# Side chains at the interface of a bacterial regulator

A lone histidine sits among leucines and tyrosines at a largely helical site on the target, a sensory transduction regulator from Desulfotomaculaceae bacteria. Its partner here is a 69-residue minibinder.

Target: MELSQGYPFSLAMLKKCRTLYEQAGLVTSWAEPSEDAPFHSLLVRFDKVGGRESSVTMELCFLPYLEEAASEGVYLLQTFITITENIFSAAAAELLKIVAKINTQLPVGAYGFFEDTGVVYFKYNIIINESAGEEAIIKTINQQSGLILHQIYLFIDAILDVAEGIKPAAEAWQSAPLL

Starting binder: MDKSSVAMIMSSGFYELWKSEFLKEFRKEIAKHLRNGDFVEIIEKKAKETIKEIDEILKERKENGLPNR

A model of the two together, with the target as the first chain:
């Protein structure tokens, strides 16, 4: 098994974010590399999200796809949030509808789902150039993380209602806020 | 909204892009946690600054008659 070591710069950025988040009182942890995920992930926990008071974990990682380009200072940062791992089996068509409508409203990223595993998620990937400088990169990560979490707050209940088979997409969409 | 979520969302900035109804709701959440003394010092300072920034945006929109789209 060959684990990605992670480029030293990208790991340093995640460690800096973790320090700042812990100083702000946020709950964080690490996910160490594994065969299925050969990279470090910074995990940030949020509770009582939305009207259902859901718990979500925001995962920040630098994906290894650009690791061979890392000699040029280019990295791919992923922010990933699992919304639920339990899709009602007949909900896929309605999920496609609500996700498509919500995605038209998003300033960044997209909701989606892995139908074969029943996972509904949010994902946003950006290219990071090392030449931008550490301060600007950390600011970018922090700003987009805040924007992403706000988007989760706005739409998580509508998505869960459809994923759990409680509402059809049209009904869930009418109750969702508009950006 | 939990205090950790408020702290993270405050890092977003870009409040000029938010609809006024979202700014008003978020302002309420920030103010609630400030009254309860929920934030560590560095976040408390940012919360006070954020309320001031939101208030300035909302005031300017009312005076100019230009609501967020």
């Amino acid at each position: 098994m060959e684990l990605s070591q992670g480029y030293p710069f990208s790991l340093a950025m995640l460690k800096k974010c973790r320090t700042l988040y812990e100083q702000a009182g946020l709950v964080t942890s690490w996910a160490e590399p594994s065969e299925d995920a050969p990279f470090h992930s910074l995990l940030v926990r949020f509770d009582k999200v939305g009207g259902r008071e859901s718990s979500v974990t925001m995962e920040l990682c630098f994906l290894p796809y650009l690791e061979e380009a890392a000699s040029e200072g280019v990295y791919l940062l992923q922010t990933f949030i699992t919304i639920t791992e339990n899709i009602f089996s007949a909900a896929a068509a309605e999920l496609l509808k609500i996700v498509a409508k919500i995605n038209t409203q998003l300033p960044v990223g997209a909701y989606g789902f892995f139908e074969d595993t029943g996972v509904v998620y949010f994902k946003y990937n950006i290219i990071i150039n090392e030449s931008a400088g550490e301060e600007a990169i950390i600011k970018t990560i922090n700003q987009q993380s805040g924007l992403i979490l706000h988007q989760i707050y706005l739409f998580i209940d509508a998505i869960l209602d459809v994923a759990e088979g409680i509402k059809p997409a049209a009904e869930a969409w009418q109750s969702a806020p508009l950006l | 909204m939990d205090k950790s979520s408020v702290a993270m969302i405050m890092s977003s900035g870009f409040y000029e892009l938010w609809k006024s109804e979202f700014l008003k709701e978020f302002r309420k959440e920030i103010a609630k946690h400030l009254r309860n003394g929920d934030f560590v010092e560095i976040i408390e300072k940012k919360a006070k600054e954020t309320i001031k920034e939101i208030d300035e945006i909302l005031k300017e929109r009312k005076e100019n008659g230009l609501p967020n789209r």

All structures and binding outcomes are computational estimates, and none has been measured. Each step makes replacements in the template, the best binder so far, and is compared with it.

## Step 1

Would p.Met8Ser + p.Ser11His be worth keeping? No, predicted binding declines sharply.

In the template's first helix, Met8 nestles against target Tyr21, Phe46, Ser145, Gly146 and Leu149, while Ser11 hydrogen-bonds to the target's Asn142 backbone. The variant cannot be placed reliably. Serine probably underfills the greasy pocket, though histidine may share the blame.

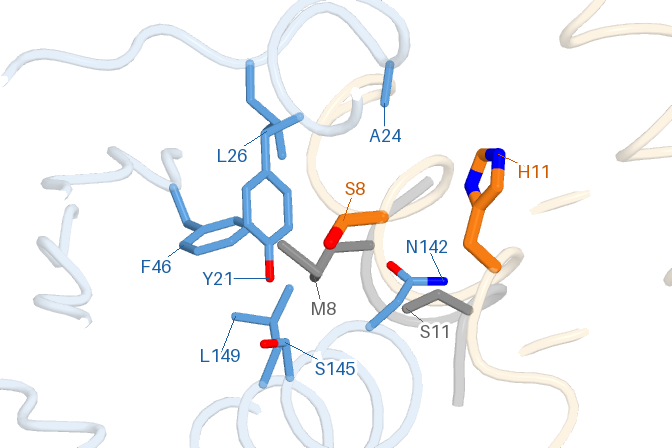
The replacements p.Met8Ser + p.Ser11His near target Tyr21, Phe46 and Asn142, with old side chains gray, new ones orange and target residues blue. Only one of the repeated predictions is pictured each time, with dashes for its possible hydrogen bonds; the text goes by what most predictions agree on, which may be fewer bonds.

## Step 2

Is p.Met1Arg + p.Ser12Glu + p.Phe14Ile + p.Lys19Ile a gain or a loss? Seemingly a heavy loss in predicted binding.

The original residues touch, respectively, target Tyr153, Gly146 and Leu147, Gln143, and Leu178 and Leu179. No dependable pose emerges. Glutamate may be hard to bury against the target helix, but no single cause is isolated.

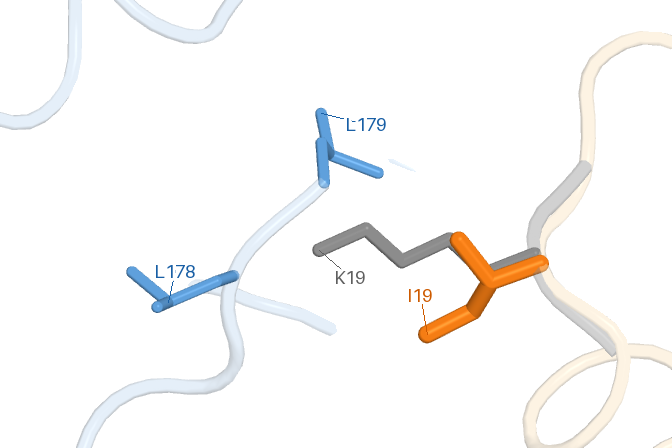
The replacement p.Lys19Ile, overlaid on the template's pose, beside target Leu178 and Leu179.

## Step 3

Does p.Phe14Met reduce binding? No, predicted binding increases, and this becomes the template.

The binder's loop residue Phe14 rests on target Gln143, whereas Met14 finds no consistent partner. The contacts do not explain the gain; perhaps a flexible chain suits this polar edge better than a ring.

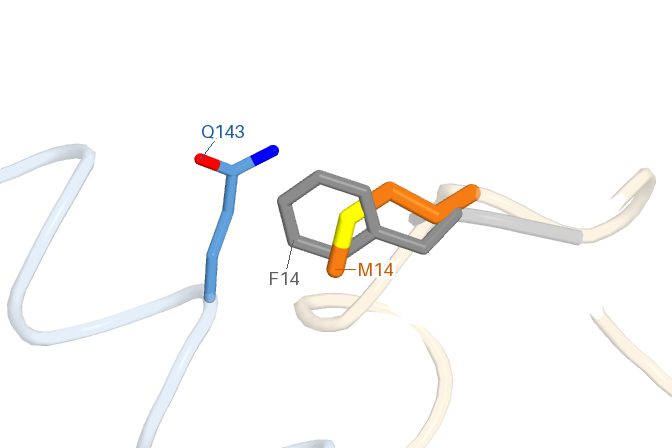
The replacement p.Phe14Met beside target Gln143.

## Step 4

Does p.Asp2Asn + p.Ser5Leu leave binding unchanged? No, predicted binding goes far down.

Asn2 gains a hydrogen bond to the target's Asp47 backbone. Leu5 touches target Val49 and Tyr153 but cannot keep serine's hydrogen bond to that tyrosine. Binder Met8 also loses target Gly146, and binder Val40 loses target Ala24, suggesting an unfavorable shift.

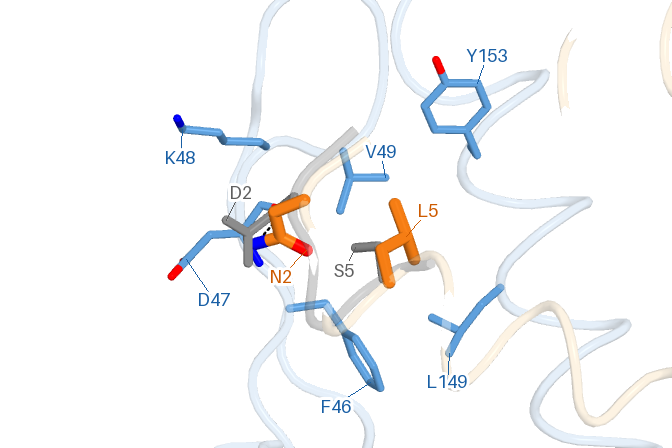
The replacements p.Asp2Asn + p.Ser5Leu near target Asp47, Val49 and Tyr153.

## Step 5

With p.Ser12Thr + p.Phe22Thr, would the complex be more or less stable? Much less stable, as modelled.

Thr12 adds hydrogen bonds to target Gln143, Gly146 and Leu147. In the second helix, however, Phe22 covers target His150, Leu154, Pro177 and Leu179, while Thr22 only grazes His150. Binder Lys19 also releases target Leu178. The lost packing plausibly outweighs the new bonds.

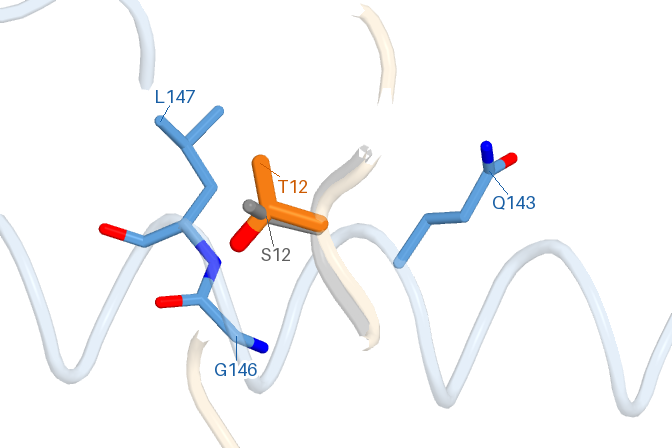
The replacement p.Ser12Thr beside target Gln143, Gly146 and Leu147.

## Step 6

Would p.Ser5Gln + p.Ile9Met + p.Trp18Phe + p.Pro67Glu be worth adopting? No, computed binding falls steeply.

Gln5 trades target Tyr153 for Leu149 and backbone hydrogen bonds at Asp47 and Lys48. Met9 and Phe18 keep their predecessors' partners, and position 67 stays off the interface. Binder Lys19 and Phe22 loosen their hold on the target's C-terminal tail, a possible cause.

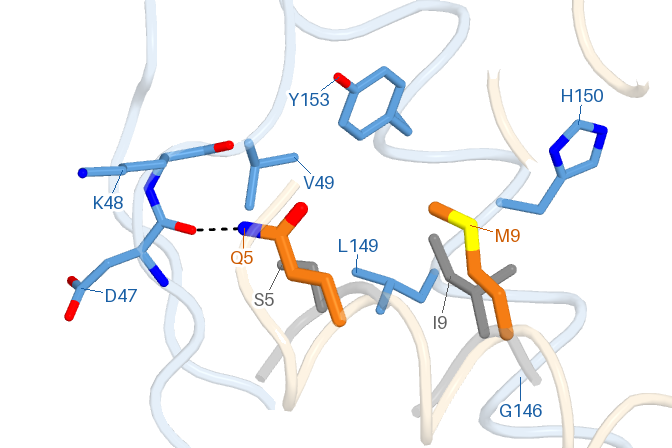
The replacements p.Ser5Gln + p.Ile9Met near target Asp47, Lys48, Leu149 and Tyr153.

## Step 7

Is p.Asp2His + p.Ser12Ala + p.Lys19Arg + p.Val40Ile a gain or a loss? Apparently a large loss in predicted binding.

The template's Ser12 lies against target Gly146 and Leu147, Lys19 holds the tail, and Val40 touches target Ala24. Three replacements are chemically mild, yet the variant has no trustworthy pose to reveal which matters.

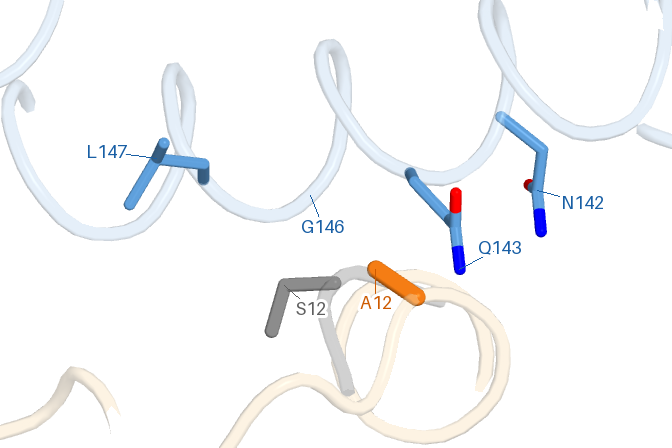
The replacement p.Ser12Ala near target Gly146 and Leu147.

## Step 8

Does p.Trp18Phe alone reduce binding? Yes, the predicted reduction is large.

Either ring at this loop position meets target His150. As in step 6, though, binder Lys19 loses its hydrogen bond to target Leu178, and binder Phe22 leaves target Pro177 and Leu179. Binder Asp2 also approaches the like-charged target Asp47, despite bonding to its backbone. In this template, the larger ring may position its neighbors.

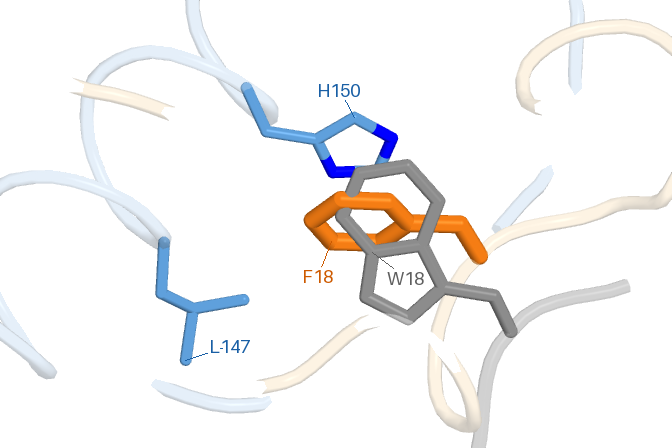
The replacement p.Trp18Phe beside target Leu147 and His150.

## Step 9

Does p.Met8Phe + p.Ser11Met + p.Lys19Pro + p.Phe22Glu leave binding unchanged? No, predicted binding goes down.

Phe8 keeps methionine's contacts and adds target Leu26 and Met58, while Met11 moves from target Asn142 to Tyr21 and Ala24. Pro19 abandons the tail, and Glu22 swaps broad packing for a hydrogen bond to target His150. Those losses may mask useful hydrophobic contacts in the first helix.

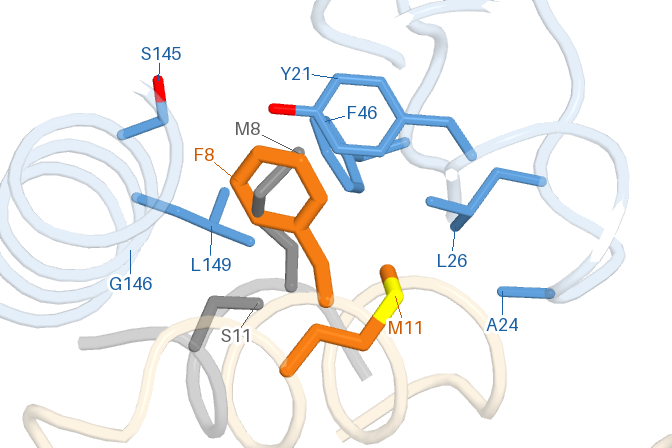
The replacements p.Met8Phe + p.Ser11Met near target Tyr21, Ala24, Leu26 and Phe46.

## Step 10

Would p.Ser5Tyr + p.Ala7Thr + p.Trp18Phe + p.Phe22Tyr make the complex more or less stable? More stable, by prediction, and all four carry forward.

Tyr5 gives up serine's hydrogen bond but lies across target Leu149 and Tyr153. Thr7 settles on target Leu26, which alanine only brushes. Phe18 stays on target His150, and Tyr22 contacts His150 and Tyr153 instead of the tail. Aromatic packing around Tyr153 may compensate for Phe18, which is costly alone, but no replacement earns individual credit.

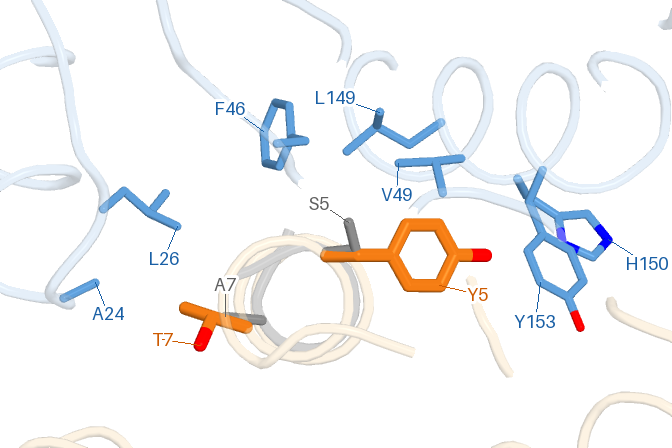
The replacements p.Ser5Tyr + p.Ala7Thr near target Leu26, Leu149 and Tyr153.

## Step 11

Would p.Ser11Leu + p.Ile30Val be worth keeping? Yes, predicted binding improves, and the pair joins the template.

Ser11 has by now lost its partner, whereas Leu11 reaches target Tyr21. Binder Met8 gains target Asn142, and binder Ser12 gains target Gln143. Position 30, in the second helix, has no lasting target contact either way, so leucine against the aromatic ring is the likelier, though unproven, cause.

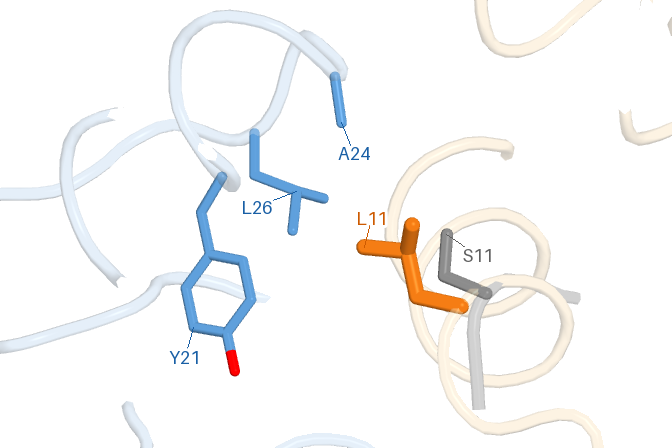
The replacement p.Ser11Leu near target Tyr21, Ala24 and Leu26.

## Step 12

Is p.Met8Gln a gain or a loss? Seemingly a severe loss in computed binding.

Gln8 still reaches target Tyr21, Phe46 and Leu149 but drops Asn142 and Ser145. Glutamine is about as long as methionine, so the likely problem is burying a polar amide among hydrophobic walls.

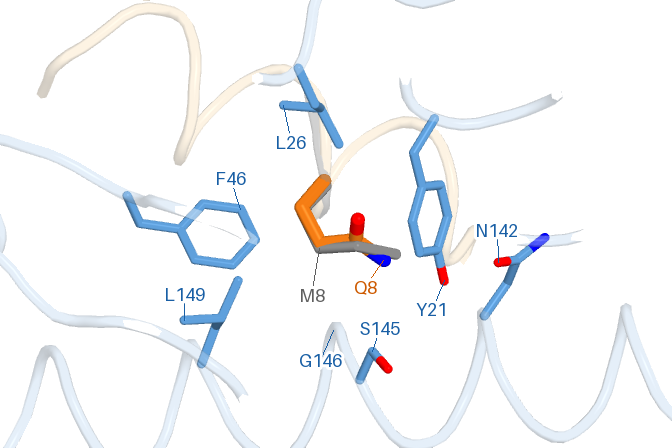
The replacement p.Met8Gln among target Tyr21, Phe46 and Leu149.

## Step 13

Does p.Ser12Leu reduce binding? Yes, greatly, according to the prediction.

Leu12 touches target Gln143 and Gly146 just as serine does, but binder Met8 loses target Asn142. Glycine lets a neighboring helix approach closely, and leucine may wedge the two apart. Size may not be everything, since the alanine variant in step 7 also fares badly.

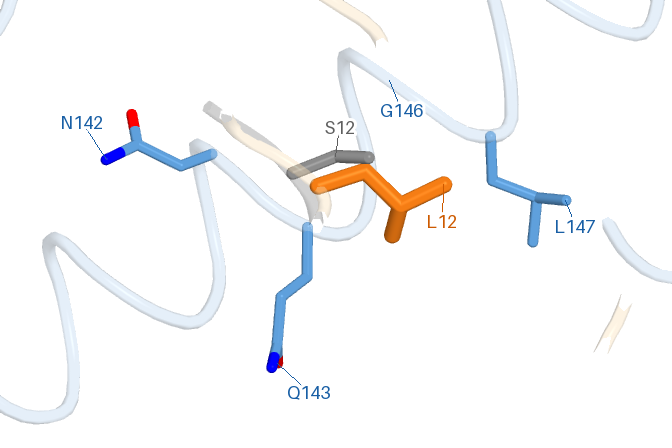
The replacement p.Ser12Leu against target Gln143 and Gly146.

## Step 14

Does p.Met1Glu + p.Met8Glu + p.Ser12Tyr + p.Tyr22Thr leave binding unchanged? No, predicted binding plunges.

No credible pose remains. Judging from the template, Glu8 would bury a charge, Tyr12 would crowd target Gly146, and Glu1 and Thr22 would weaken packing on target Tyr153. Any of these could contribute.

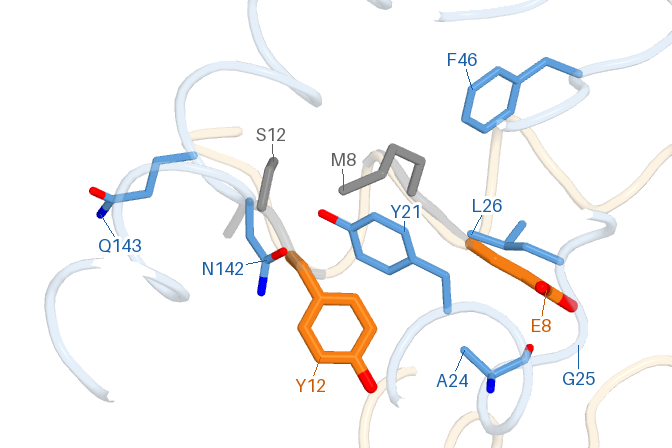
The replacements p.Met8Glu + p.Ser12Tyr, overlaid on the template's pose, near target Tyr21, Phe46 and Gln143.

## Step 15

With p.Met1Trp + p.Tyr5His + p.Leu17Ile + p.Val40Ser, is the complex more or less stable? Far less stable, as computed.

Trp1 and His5 both keep target Tyr153, His5 keeps Leu149, and Ile17 sits more firmly on target Leu147. Ser40 exchanges packing on target Ala24 for a hydrogen bond to the Gln23 backbone. Greater polarity at binder positions 5 and 40 may hurt, but the contacts hardly explain such a drop.

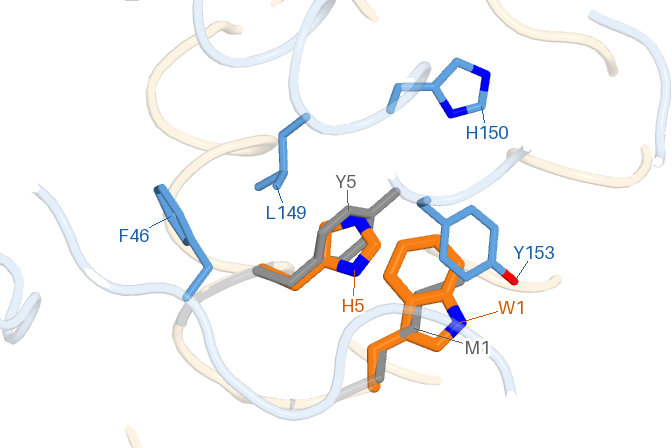
The replacements p.Met1Trp + p.Tyr5His near target Leu149 and Tyr153.

## Step 16

Would p.Lys19Arg be worth adopting? Not especially; predicted binding barely changes, so lysine stays.

In this template, Lys19 touches target Leu179 and hydrogen-bonds to its backbone. Arg19 lacks that bond but touches both Leu178 and Leu179, apparently an even trade between two long, positive side chains.

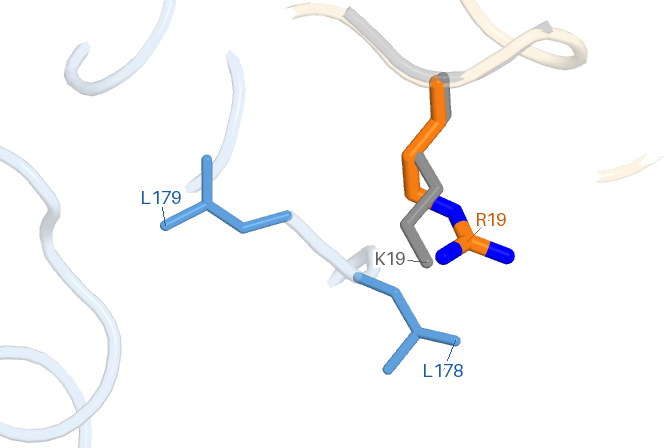
The replacement p.Lys19Arg beside target Leu178 and Leu179.

## Step 17

Is p.Met14Asn + p.Tyr22Leu a gain or a loss? Seemingly a major loss in modelled binding.

Met14 now rests on target Gln143; Asn14 instead bonds to that residue's backbone and touches target Leu147. Leu22 loses target Tyr153 and scarcely reaches His150, to which binder Tyr5 gains a hydrogen bond. As in step 5, extra hydrogen bonds do not seem to make up for a missing ring.

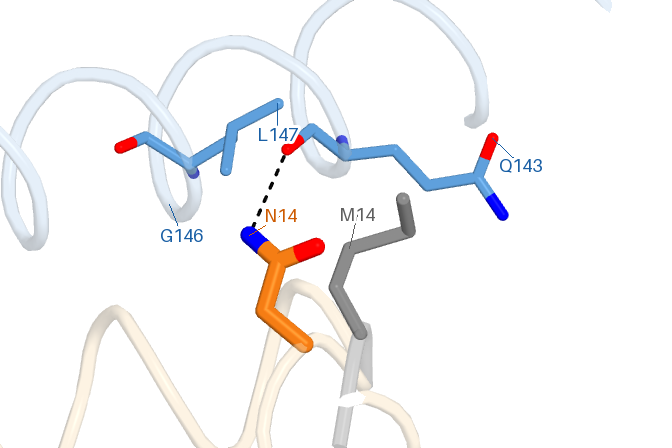
The replacement p.Met14Asn near target Gln143 and Leu147.

## Step 18

Does p.Ser4Val + p.Ser12Ala + p.Leu17Ser + p.Phe18Leu reduce binding? Yes, predicted binding drops steeply.

The template's Ser4 touches target Phe46 and hydrogen-bonds to the Asp47 backbone, while Phe18 meets target His150. The variant removes the hydroxyls at positions 4 and 12 along with that ring. Its placement is too uncertain to separate the effects.

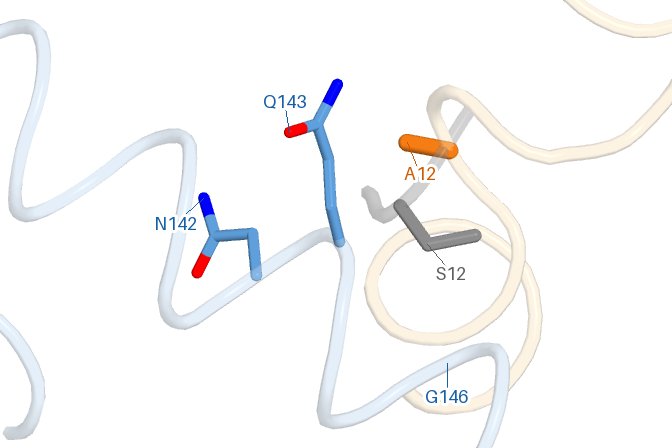
The replacement p.Ser12Ala, overlaid on the template's pose, near target Asn142, Gln143 and Gly146.

## The resulting binder

The best design comes from step 11 and carries p.Ser5Tyr + p.Ala7Thr + p.Ser11Leu + p.Phe14Met + p.Trp18Phe + p.Phe22Tyr + p.Ile30Val. Its interface is confidently modelled, and its predicted binding far exceeds that of the starting binder.

Final binder: MDKSYVTMIMLSGMYELFKSEYLKEFRKEVAKHLRNGDFVEIIEKKAKETIKEIDEILKERKENGLPNR

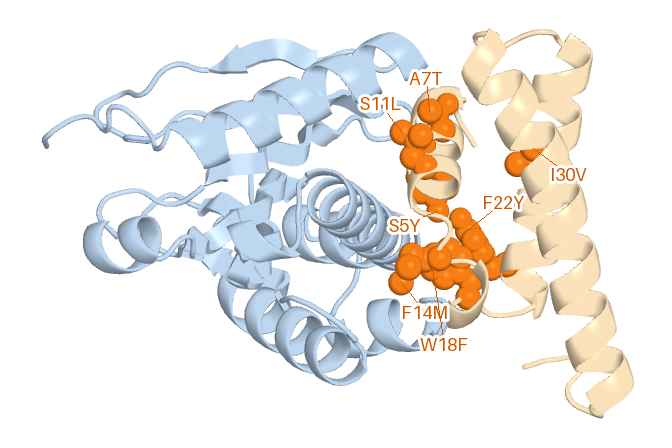
The whole final complex, with the target pale blue, the binder pale orange and side chains that differ from the start as orange spheres.

## What the target wants

The predictions favor a first helix anchored by hydrophobic Met8 among target Tyr21, Phe46 and Leu149, with little Ser12 facing target Gly146. Single replacements support both choices. Binder Leu11 on target Tyr21 and Thr7 on target Leu26 extend this patch, though each arrives with other changes.

Around target His150 and Tyr153, the predictions favor aromatic rings at binder positions 5, 18 and 22, with Phe18 succeeding only in a combination that includes both tyrosines. At the binder's edges, methionine is preferred to phenylalanine at position 14, and lysine or arginine serves at 19.

The predictions discourage polar or charged side chains at binder position 8, departures from serine at 12, especially bulky ones, and trading the ring at 22 for hydrogen bonds.